# Mutations in a nanobody against a bacterial rhodanese-related sulfurtransferase

The target was a bacterial rhodanese-related sulfurtransferase, or one domain of it: MDALQELQRWYRSQCDGDWEHGCGVEIGTLDNPGWRVSINLVDTDLAEQPFAEVQRLEHETDWIHCRVRDGKWEGHGGPFMLEEILRTFLAWAAQSQTV

The starting nanobody, numbered sequentially along its chain, was: QVQLQESGGGLVMTGGSLRLSCAVSGRTFIIGVIAWFRQAPGKEREFVSGMKWGSGSAYSADSVKDRFTISRDKTKNTVYLQMNSLKPEDTAVYYCAARPPWDSDGYGWSSDYAYWGQGTQVTVSS

This is the structural model for those sequences.
């Protein structure tokens, strides 16, 4: 339910003694202002999973842009959007649990 | 969704100065970096000077860093390029360009910029 707890569970599920040493999940701020989330997908369950780009650019505080590029899932958004960025990733990551 | 319009180009003698302006309109909150590029005839477009939109932190190419200054008037949504001590090799079309915050860190290559102005000609004569 809690996005941070779900992110922690996903992160732990990908840890194999090697992947987590390559900056697996990074969260930071933007000068705009806003938030940036970068998640390394190489050697994860999600490495080959397609992601449809998410883009809502209507409001300066509530904008969001998410995509997969260069083996990373990247989310960017306005100052109020960190949880929405994380939930966008987690909803997509949950789709990989089809078996 | 972001529009950019350059002005202030013209003919100037070696050693002279010009100030270029870039008027920025539209959804300016999706700008991560704004920059000046230039292209001389027959050459590739090259980075000149750039600024992070939020903080105003600036970076200029080594060839111009002591002579060119990028600045911004926050109240007018206008970015300037002050060009001093101009040389004939500064002759080019100068472009204002912007990239969103999700298109990588730093100032990048011209292919990383999503929004471009039409350009303004600067000609430096001997």
């Amino acid at each position: 339910m809690d996005a941070l707890q779900e992110l922690q569970r996903w992160y732990r599920s990908q840890c194999d003694g090697d992947w987590e040493h390559g900056c697996g999940v990074e969260i930071g701020t933007l000068d705009n202002p806003g938030w940036r989330v970068s998640i390394n997908l190489v050697d994860t369950d999600l490495a080959e999973q397609p992601f449809a780009e998410v883009q809502r650019l209507e409001h300066e505080t509530d904008w969001i842009h998410c995509r997969v590029r260069d083996g990373k899932w990247e989310g960017h958004g306005g100052p109020f959007m960190l949880e929405e960025i994380l939930r966008t990733f987690l909803a997509w990551a949950a789709q990989s649990q089809t078996v | 969704q972001v529009q950019l319009q350059e002005s202030g180009g013209g003919l100037v003698m070696t050693g002279g100065s010009l100030r270029l302006s870039c008027a920025v309109s539209g959804r300016t909150f999706i700008i991560g970096v704004i920059a000046w590029f230039r292209q001389a005839p027959g050459k590739e477009r090259e980075f000149v000077s750039g600024m992070k939109w939020g903080s105003g932190s600036a970076y200029s190419a080594d060839s111009v860093k002591d002579r060119f200054t990028i600045s911004r008037d926050k109240t007018k949504n206008t970015v300037y390029l002050q060009m001093n001590s101009l040389k004939p090799e500064d002759t080019a079309v100068y472009y204002c360009a912007a990239r969103p915050p999700w298109d990588s860190d730093g100032y990048g290559w011209s292919s990383d910029y999503a929004y471009w102005g039409q350009g303004t000609q600067v000609t430096v004569s001997s």

All structures and outcomes described here are computed predictions, and none has been verified by measurement.

## I30V and D105I

The binder's Ile30, in CDR1, rested against target Leu57, and its Asp105, in CDR3, formed a salt bridge with target Arg36. Should the binder carry I30V and D105I, the prediction ran, its affinity would fall. No reliable pose emerged, and the starting design remained the parent. Either a shortened hydrophobic side chain or a lost charge could have been responsible.

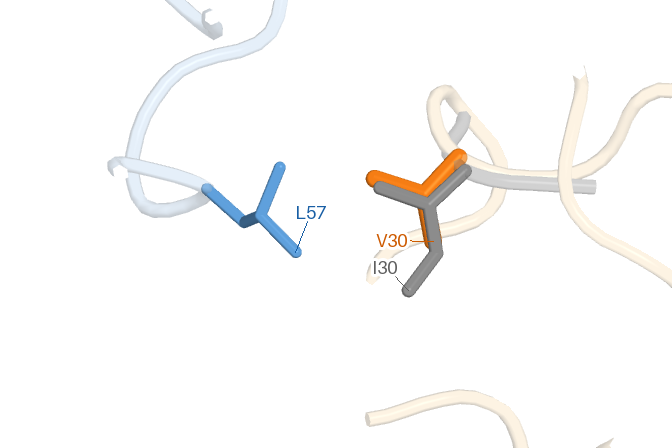
I30V beside target Leu57, with the old side chain in gray, the new one in orange and the target residue in blue. The close-ups each come from a single predicted structure, whose polar contacts are dashed; the text counts only contacts that most of the models share.

## R27K, I31S and K52Y

The binder's Arg27 lay against target Leu57, hydrogen-bonded to its backbone and paired with target Glu58. The backbone of binder Ile31 bonded to target Asn32, while Lys52 in CDR2 grazed target Asp31. After R27K, I31S and K52Y, the predicted affinity was lower, and the parent was retained. The variant could not be placed with confidence, leaving the cause unresolved.

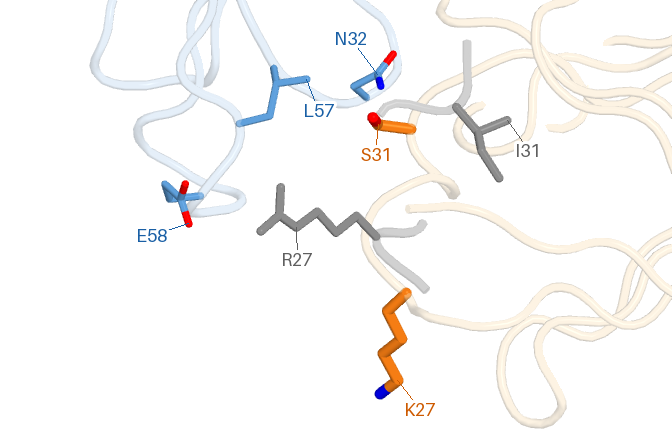
I31S and R27K, laid onto the parent's pose, with target Asn32, Leu57 and Glu58.

## G54L and W102Y

The binder's Gly54 skimmed target Asp31 and Asn32. Its Trp102 nestled among target Leu57, Trp63, His65 and His76, with a backbone hydrogen bond to target Arg67. The modelled interaction between the target and the G54L/W102Y variant suffered, and the variant, lacking a dependable pose, was dropped. Tyrosine may have covered less of this broad patch than the indole, or leucine may have crowded CDR2.

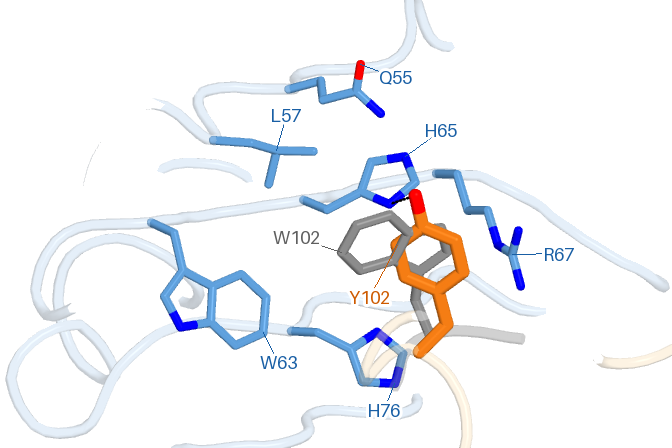
W102Y among target Leu57, Trp63, His65, Arg67 and His76.

## F29Y and I30L

The binder's Phe29 lay against target Leu57, His59, Glu60 and Trp63, its backbone bonded to target Asn32, and binder Ile30 touched the same Leu57. The F29Y/I30L variant's predicted grip was tighter than before, and it became the parent.

Tyr29 added hydrogen bonds to the target backbone at Leu57, Glu58 and His59, while the new leucine kept the Leu57 contact. Binder Arg27 settled against target Glu58, although it and binder Ile31 lost their hydrogen bonds. The tyrosine hydroxyl probably helped by satisfying exposed backbone groups in the target loop, but the leucine may also have contributed.

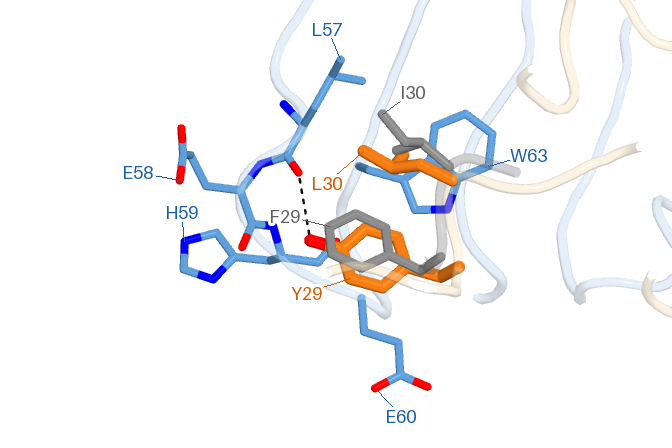
F29Y and I30L with target Leu57, Glu58, His59, Glu60 and Trp63.

## V33I and K52R

Neither Val33 nor Lys52 of the parent touched the target consistently. Under V33I and K52R, computed binding was better, and both mutations were carried forward.

Arg52 formed a salt bridge with target Asp31, whereas Ile33 made no lasting contact. Binder Ile31 regained its bond to target Asn32, and binder Trp102 gained one to target His65. Arginine's longer reach plausibly suited the carboxylate, though an indirect effect of Ile33 could not be excluded.

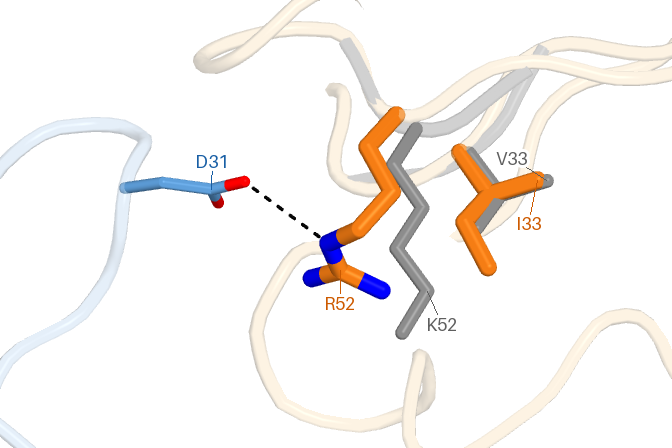
K52R and V33I with target Asp31.

## G54N and D103Q

The binder's Gly54 brushed target Asp31, and its Asp103 formed salt bridges with target Arg67 and Arg69. According to the prediction, G54N and D103Q made the binder worse at holding the target, so neither was kept.

Asn54 leaned on target Asp31 and bonded to the backbone there and at Asn32, but Gln103 managed only a hydrogen bond to target Arg69. The binder also lost its Arg52 salt bridge and its Trp102 bond to target His65. Neutral hydrogen bonds apparently did not repay the lost charge pairs.

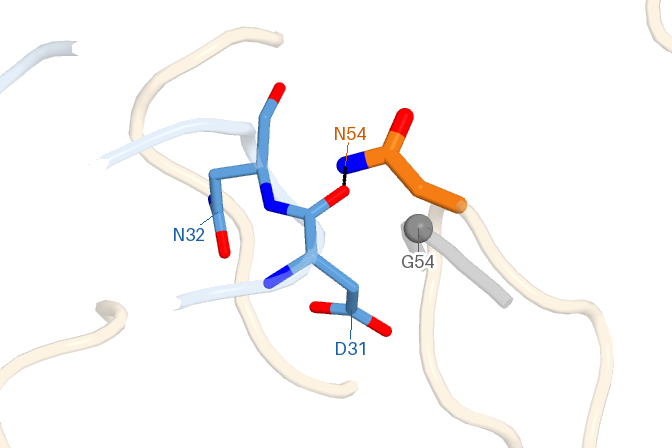
G54N beside target Asp31 and Asn32.

## R27Y and W109S

The binder's Arg27 rested on target Glu58, while its Trp109 had no persistent contact. Should the binder carry R27Y and W109S, its affinity was expected to hold roughly steady, and the parent stayed. Tyr27 took over the Glu58 contact and Ser109 remained unengaged, suggesting that a positive charge at position 27 was dispensable.

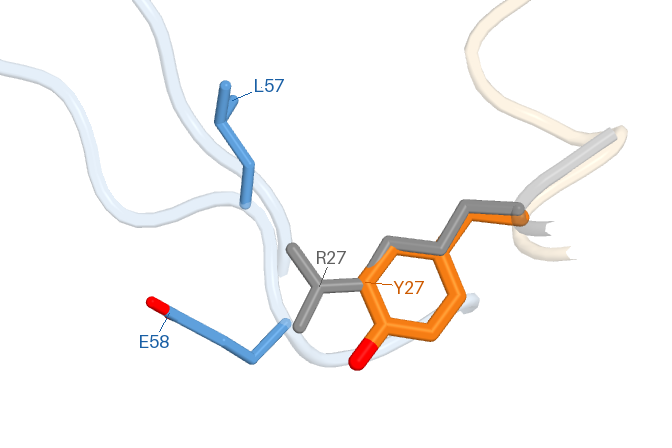
R27Y beside target Leu57 and Glu58.

## L30S and P101F

The binder's Leu30 touched target Leu57, and its Pro101 sat against target Asn32 and Trp63. After L30S and P101F, the predicted affinity was far lower, with no credible pose, and the variant was discarded. Serine may have given up a needed hydrophobic contact, or the phenyl ring may have fitted poorly into partly polar surroundings.

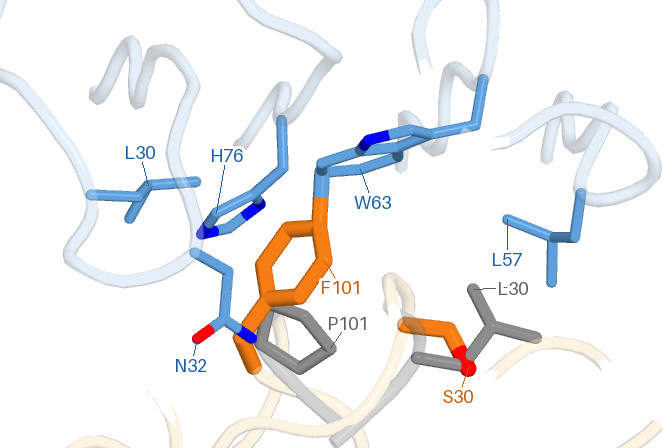
P101F and L30S with the target's Leu30, Asn32, Leu57, Trp63 and His76.

## G32A and P101Y

The binder's Gly32 scarcely reached target Asn32, while its Pro101 lay on that residue and target Trp63. The G32A/P101Y variant's modelled grip was tighter than before, making it the new parent.

Tyr101 fitted against the target's Leu30, Trp63 and His76, hydrogen-bonded to target Asp31 and Asn32, and made a backbone bond to His76. Ala32 had no stable contact. Binder Arg27 regained target Leu57, while the bonds from binder Ile31 to target Asn32 and binder Trp102 to target His65 disappeared. A ring with a polar tip seemed well matched to this mixed surface, although the tyrosine was not tested apart from the alanine.

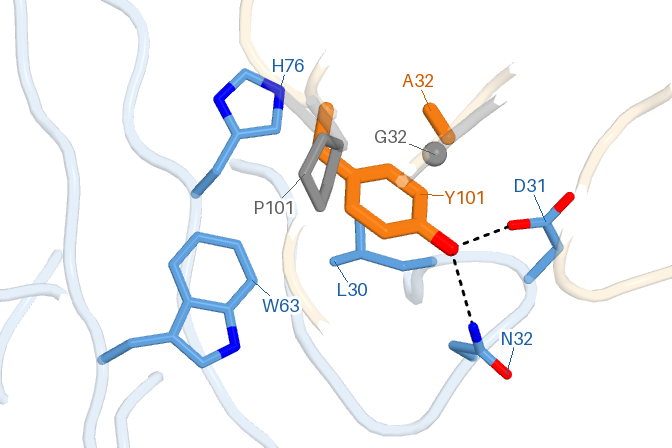
P101Y and G32A with the target's Leu30, Asp31, Asn32, Trp63 and His76.

## L30I and G54N

The binder's Leu30 now contacted target Leu57 and Trp63, and its Gly54 lightly met target Asp31 and Asn32. Under L30I and G54N, predicted binding was much worse, and the parent stood. No trustworthy pose was found. Isoleucine had been accommodated in the starting design, so any penalty from its branching presumably depended on the altered neighbours. Losing the flexible glycine was another possible cause.

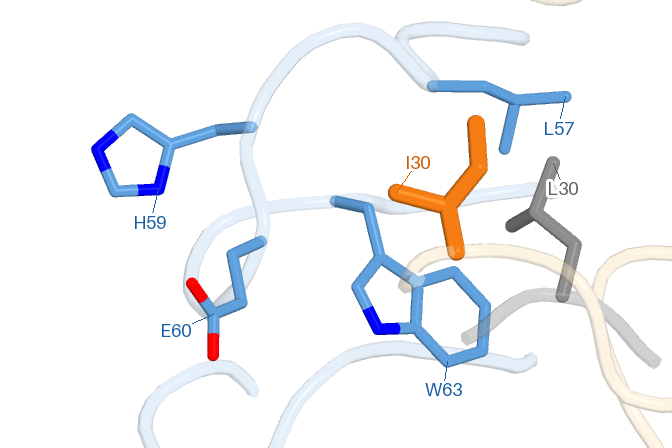
L30I with target Leu57, His59, Glu60 and Trp63.

## R27T and Y29H

The binder's Arg27 lay across target Leu57 and Glu58. Its Tyr29 bonded to the target backbone from Leu57 to His59 and pressed against target His59, Glu60 and Trp63. According to the prediction, R27T and Y29H left the binder worse at holding the target, and they were set aside.

His29 preserved the packing but missed the Glu58 backbone bond, and Thr27 hardly reached the loop. Both replacements were probably too short to engage it fully.

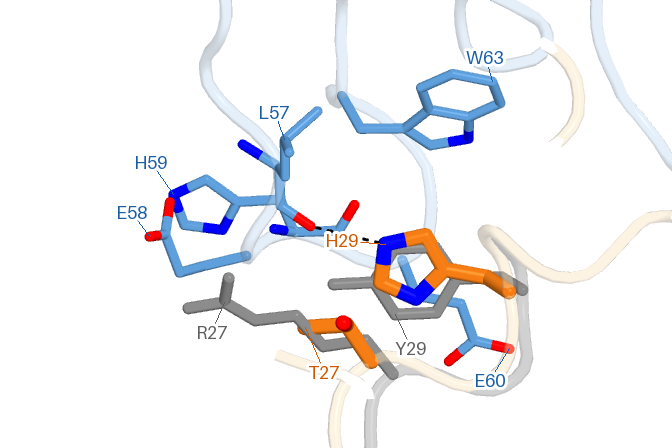
Y29H and R27T with target Leu57, Glu58, His59, Glu60 and Trp63.

## Y29V, R52L and D103L

In the parent, Tyr29 held the target loop around His59, Arg52 paired with target Asp31, and Asp103 paired with target Arg69. According to the prediction, Y29V, R52L and D103L made the binder far worse at holding the target. The variant had no convincing pose and was abandoned. Aliphatic side chains can supply neither hydrogen bonds nor salt bridges, which likely explained the decline.

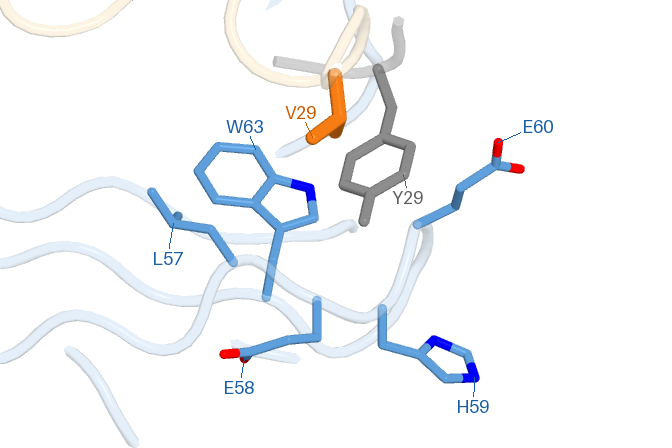
Y29V with target Leu57, Glu58, His59, Glu60 and Trp63.

## L30F, I31W and R52H

The binder's Leu30 sat against target Leu57 and Trp63, its Ile31 grazed target Asn32, and its Arg52 paired with target Asp31. Should the binder carry L30F, I31W and R52H, its affinity was predicted to fall steeply, so the parent was kept. The pose was uncertain. Bulky rings may have overfilled the space beside CDR1, and a short, mostly neutral histidine was unlikely to sustain the salt bridge.

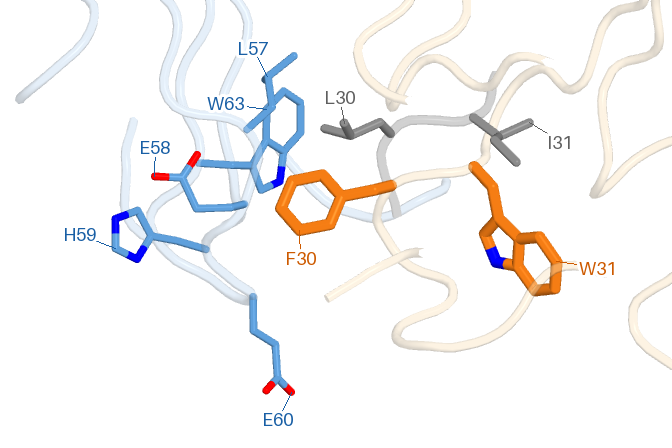
L30F and I31W with target Leu57, Glu58, His59, Glu60 and Trp63.

## Y29F, G54R and Y101R

The binder's Tyr29 bonded to the target backbone around Glu58. Its Gly54 skirted target Asp31 and Asn32, to which its Tyr101 bonded while resting on the target's Leu30, Trp63 and His76. After Y29F, G54R and Y101R, the computed affinity was much lower, no pose was secure, and nothing was carried forward. The missing hydroxyl at 29, added bulk at 54 and lost ring at 101 were all plausible causes.

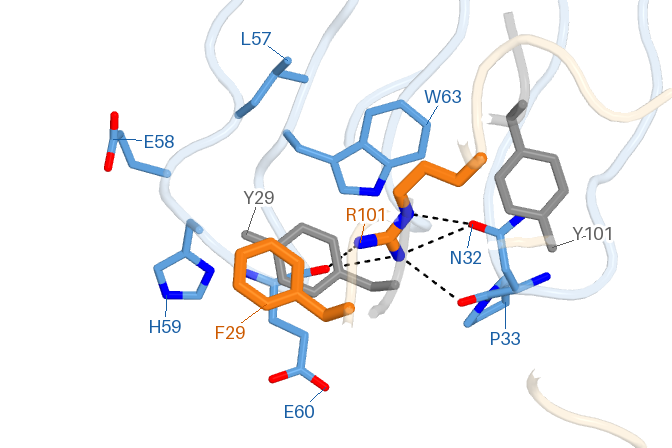
Y101R and Y29F with target Asn32, Pro33, Leu57 to Glu60, and Trp63.

## Y101I and D105P

The binder's Tyr101 combined ring packing with hydrogen bonds to target Asp31, Asn32 and His76, whereas its Asp105 had no regular partner. The predicted interaction between the target and the Y101I/D105P variant suffered greatly, and the parent remained.

Ile101 touched the target's Leu30, Asn32, Trp63 and His76 but made no hydrogen bonds. Binder Tyr29 lost its bond to target His59 and binder Trp102 left target Trp63, although binder Ile31 again bonded to target Asn32. Hydrophobic contact seemed a poor substitute for tyrosine's polar bonds, and Pro105, itself without steady contact, may have distorted CDR3.

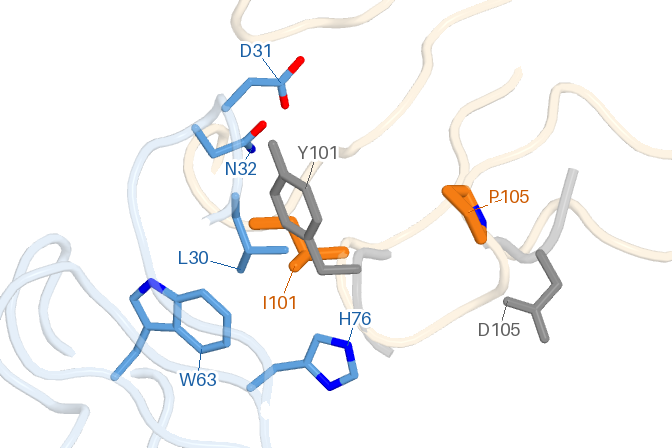
Y101I and D105P with the target's Leu30, Asp31, Asn32, Trp63 and His76.

## R27Y, R99I and W109S

The binder's Arg27 rested on target Leu57 and Glu58, while its Arg99 and Trp109 made no sustained contact. The R27Y/R99I/W109S variant's predicted grip was tighter than before, and it replaced the parent.

Tyr27 touched the same residues, and neither Ile99 nor Ser109 engaged the target, so the contacts did not explain the gain. The earlier neutral result for R27Y with W109S hinted at an indirect effect of Ile99, but the parent had also changed in between.

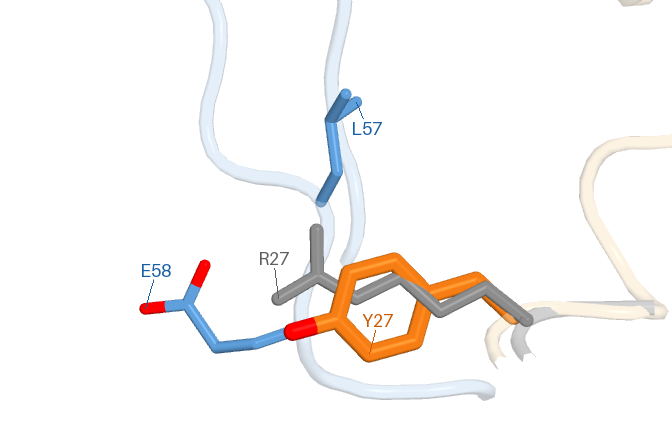
R27Y with target Leu57 and Glu58.

## L30I and P100L

The binder's Leu30 lay against target Leu57 and Trp63, and its Pro100 had no consistent contact. Under L30I and P100L, modelled binding was far worse, and the variant, which could not be placed reliably, was rejected. Isoleucine may have fitted the remodelled interface poorly, or removing the proline may have loosened CDR3.

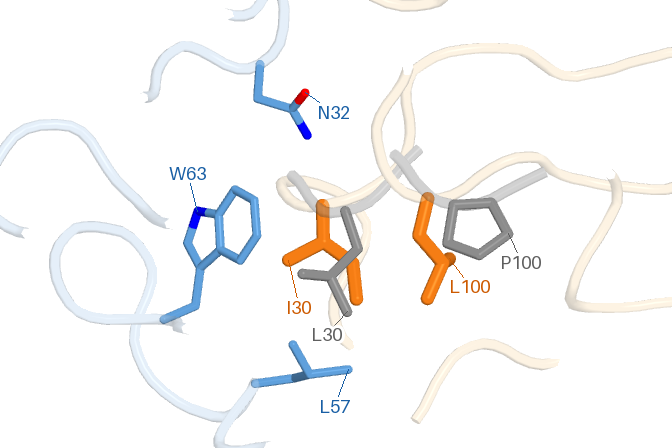
L30I and P100L with target Asn32, Leu57 and Trp63.

## P100L and Y107M

Neither Pro100 nor Tyr107 of the binder was in steady contact with the target. According to the prediction, P100L and Y107M made the binder far worse at holding it, and neither was adopted.

The new side chains also stayed unengaged, but the pose shifted. Binder Tyr101 lost the target's Leu30 and Asp31 and bonded to target His65, and binder Trp102 left target Leu57. The backbones of binder Tyr29 and Leu30 gained bonds to target Asn32. One or both original residues probably held CDR3 in shape.

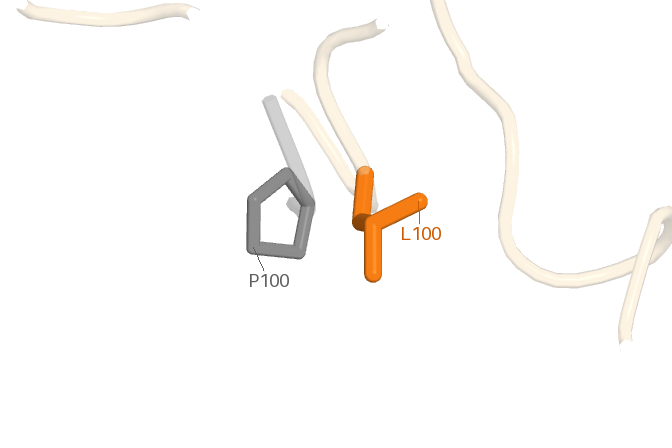
P100L, with no target residue near enough to be drawn.

## G54H, S55A and D103P

The binder's Gly54 brushed target Asp31 and Asn32, its Ser55 just reached that aspartate, and its Asp103 paired with target Arg67 and Arg69. Should the binder carry G54H, S55A and D103P, its affinity was expected to fall sharply, and the parent was retained.

In a shifted pose, His54 lay on target Asp31 and Asn32, Ala55 had no lasting contact, and Pro103 met target Arg36. Binder Tyr101 exchanged the target's Leu30 and Asp31 for His65, and binder Trp102 lost target Leu57. Removing the salt bridges, stiffening CDR3 or enlarging position 54 could each have displaced the binder.

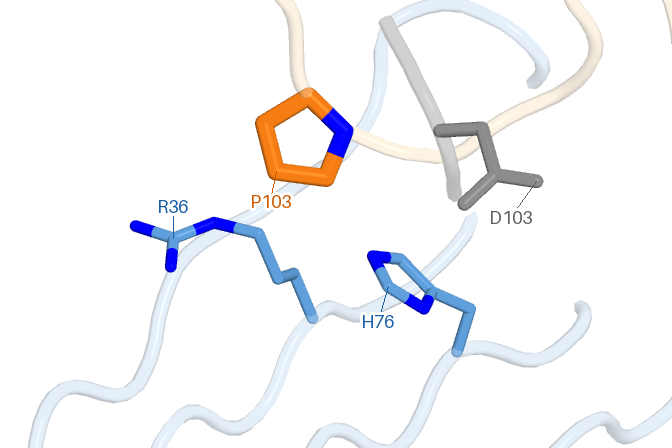
D103P with target Arg36 and His76, the parent laid onto the variant's pose.

## What the predictions favored

The best design was the R27Y/R99I/W109S variant, which also inherited F29Y, I30L, G32A, V33I, K52R and P101Y. It was predicted to bind far better than the start, through a confidently modelled interface.

Its sequence was: QVQLQESGGGLVMTGGSLRLSCAVSGYTYLIAIIAWFRQAPGKEREFVSGMRWGSGSAYSADSVKDRFTISRDKTKNTVYLQMNSLKPEDTAVYYCAAIPYWDSDGYGSSSDYAYWGQGTQVTVSS

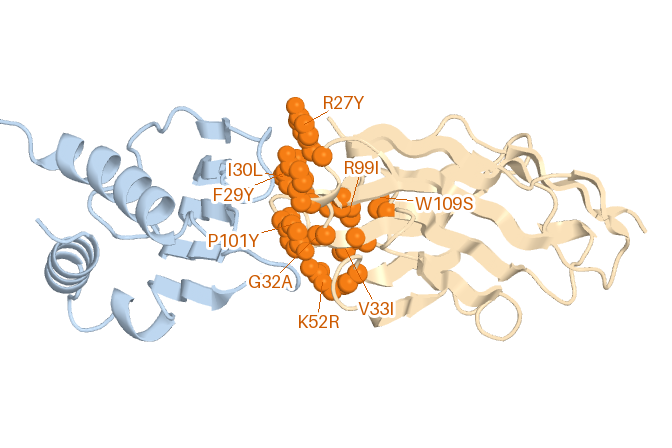
The final complex, with the target in pale blue, the binder in pale orange and side chains that differ from the start as orange spheres.

The predictions favored covering target Leu57 and Trp63 with leucine at binder position 30 and tryptophan at 102, flanked by tyrosines that both packed and hydrogen-bonded. Binder Tyr29 engaged the target backbone from Leu57 to His59, and binder Tyr101 reached target Asp31. Complementary charges completed the site, with binder Arg52 facing target Asp31 and binder Asp103 facing target Arg67 and Arg69. Binder position 27 accepted arginine or tyrosine. Binder Asp105 ended near the like charge of target Glu74, a possible liability, though neither variant that replaced it improved.

Because mutations always came in groups, each preference remained an inference. The predictions disfavored variants that removed the tyrosines at binder positions 29 or 101, shrank Trp102, neutralized Arg52 or Asp103, or exchanged the binder's Leu30. They also disfavored every variant that replaced its Gly54 or Pro100, residues that made little or no contact but may have shaped the binding loops.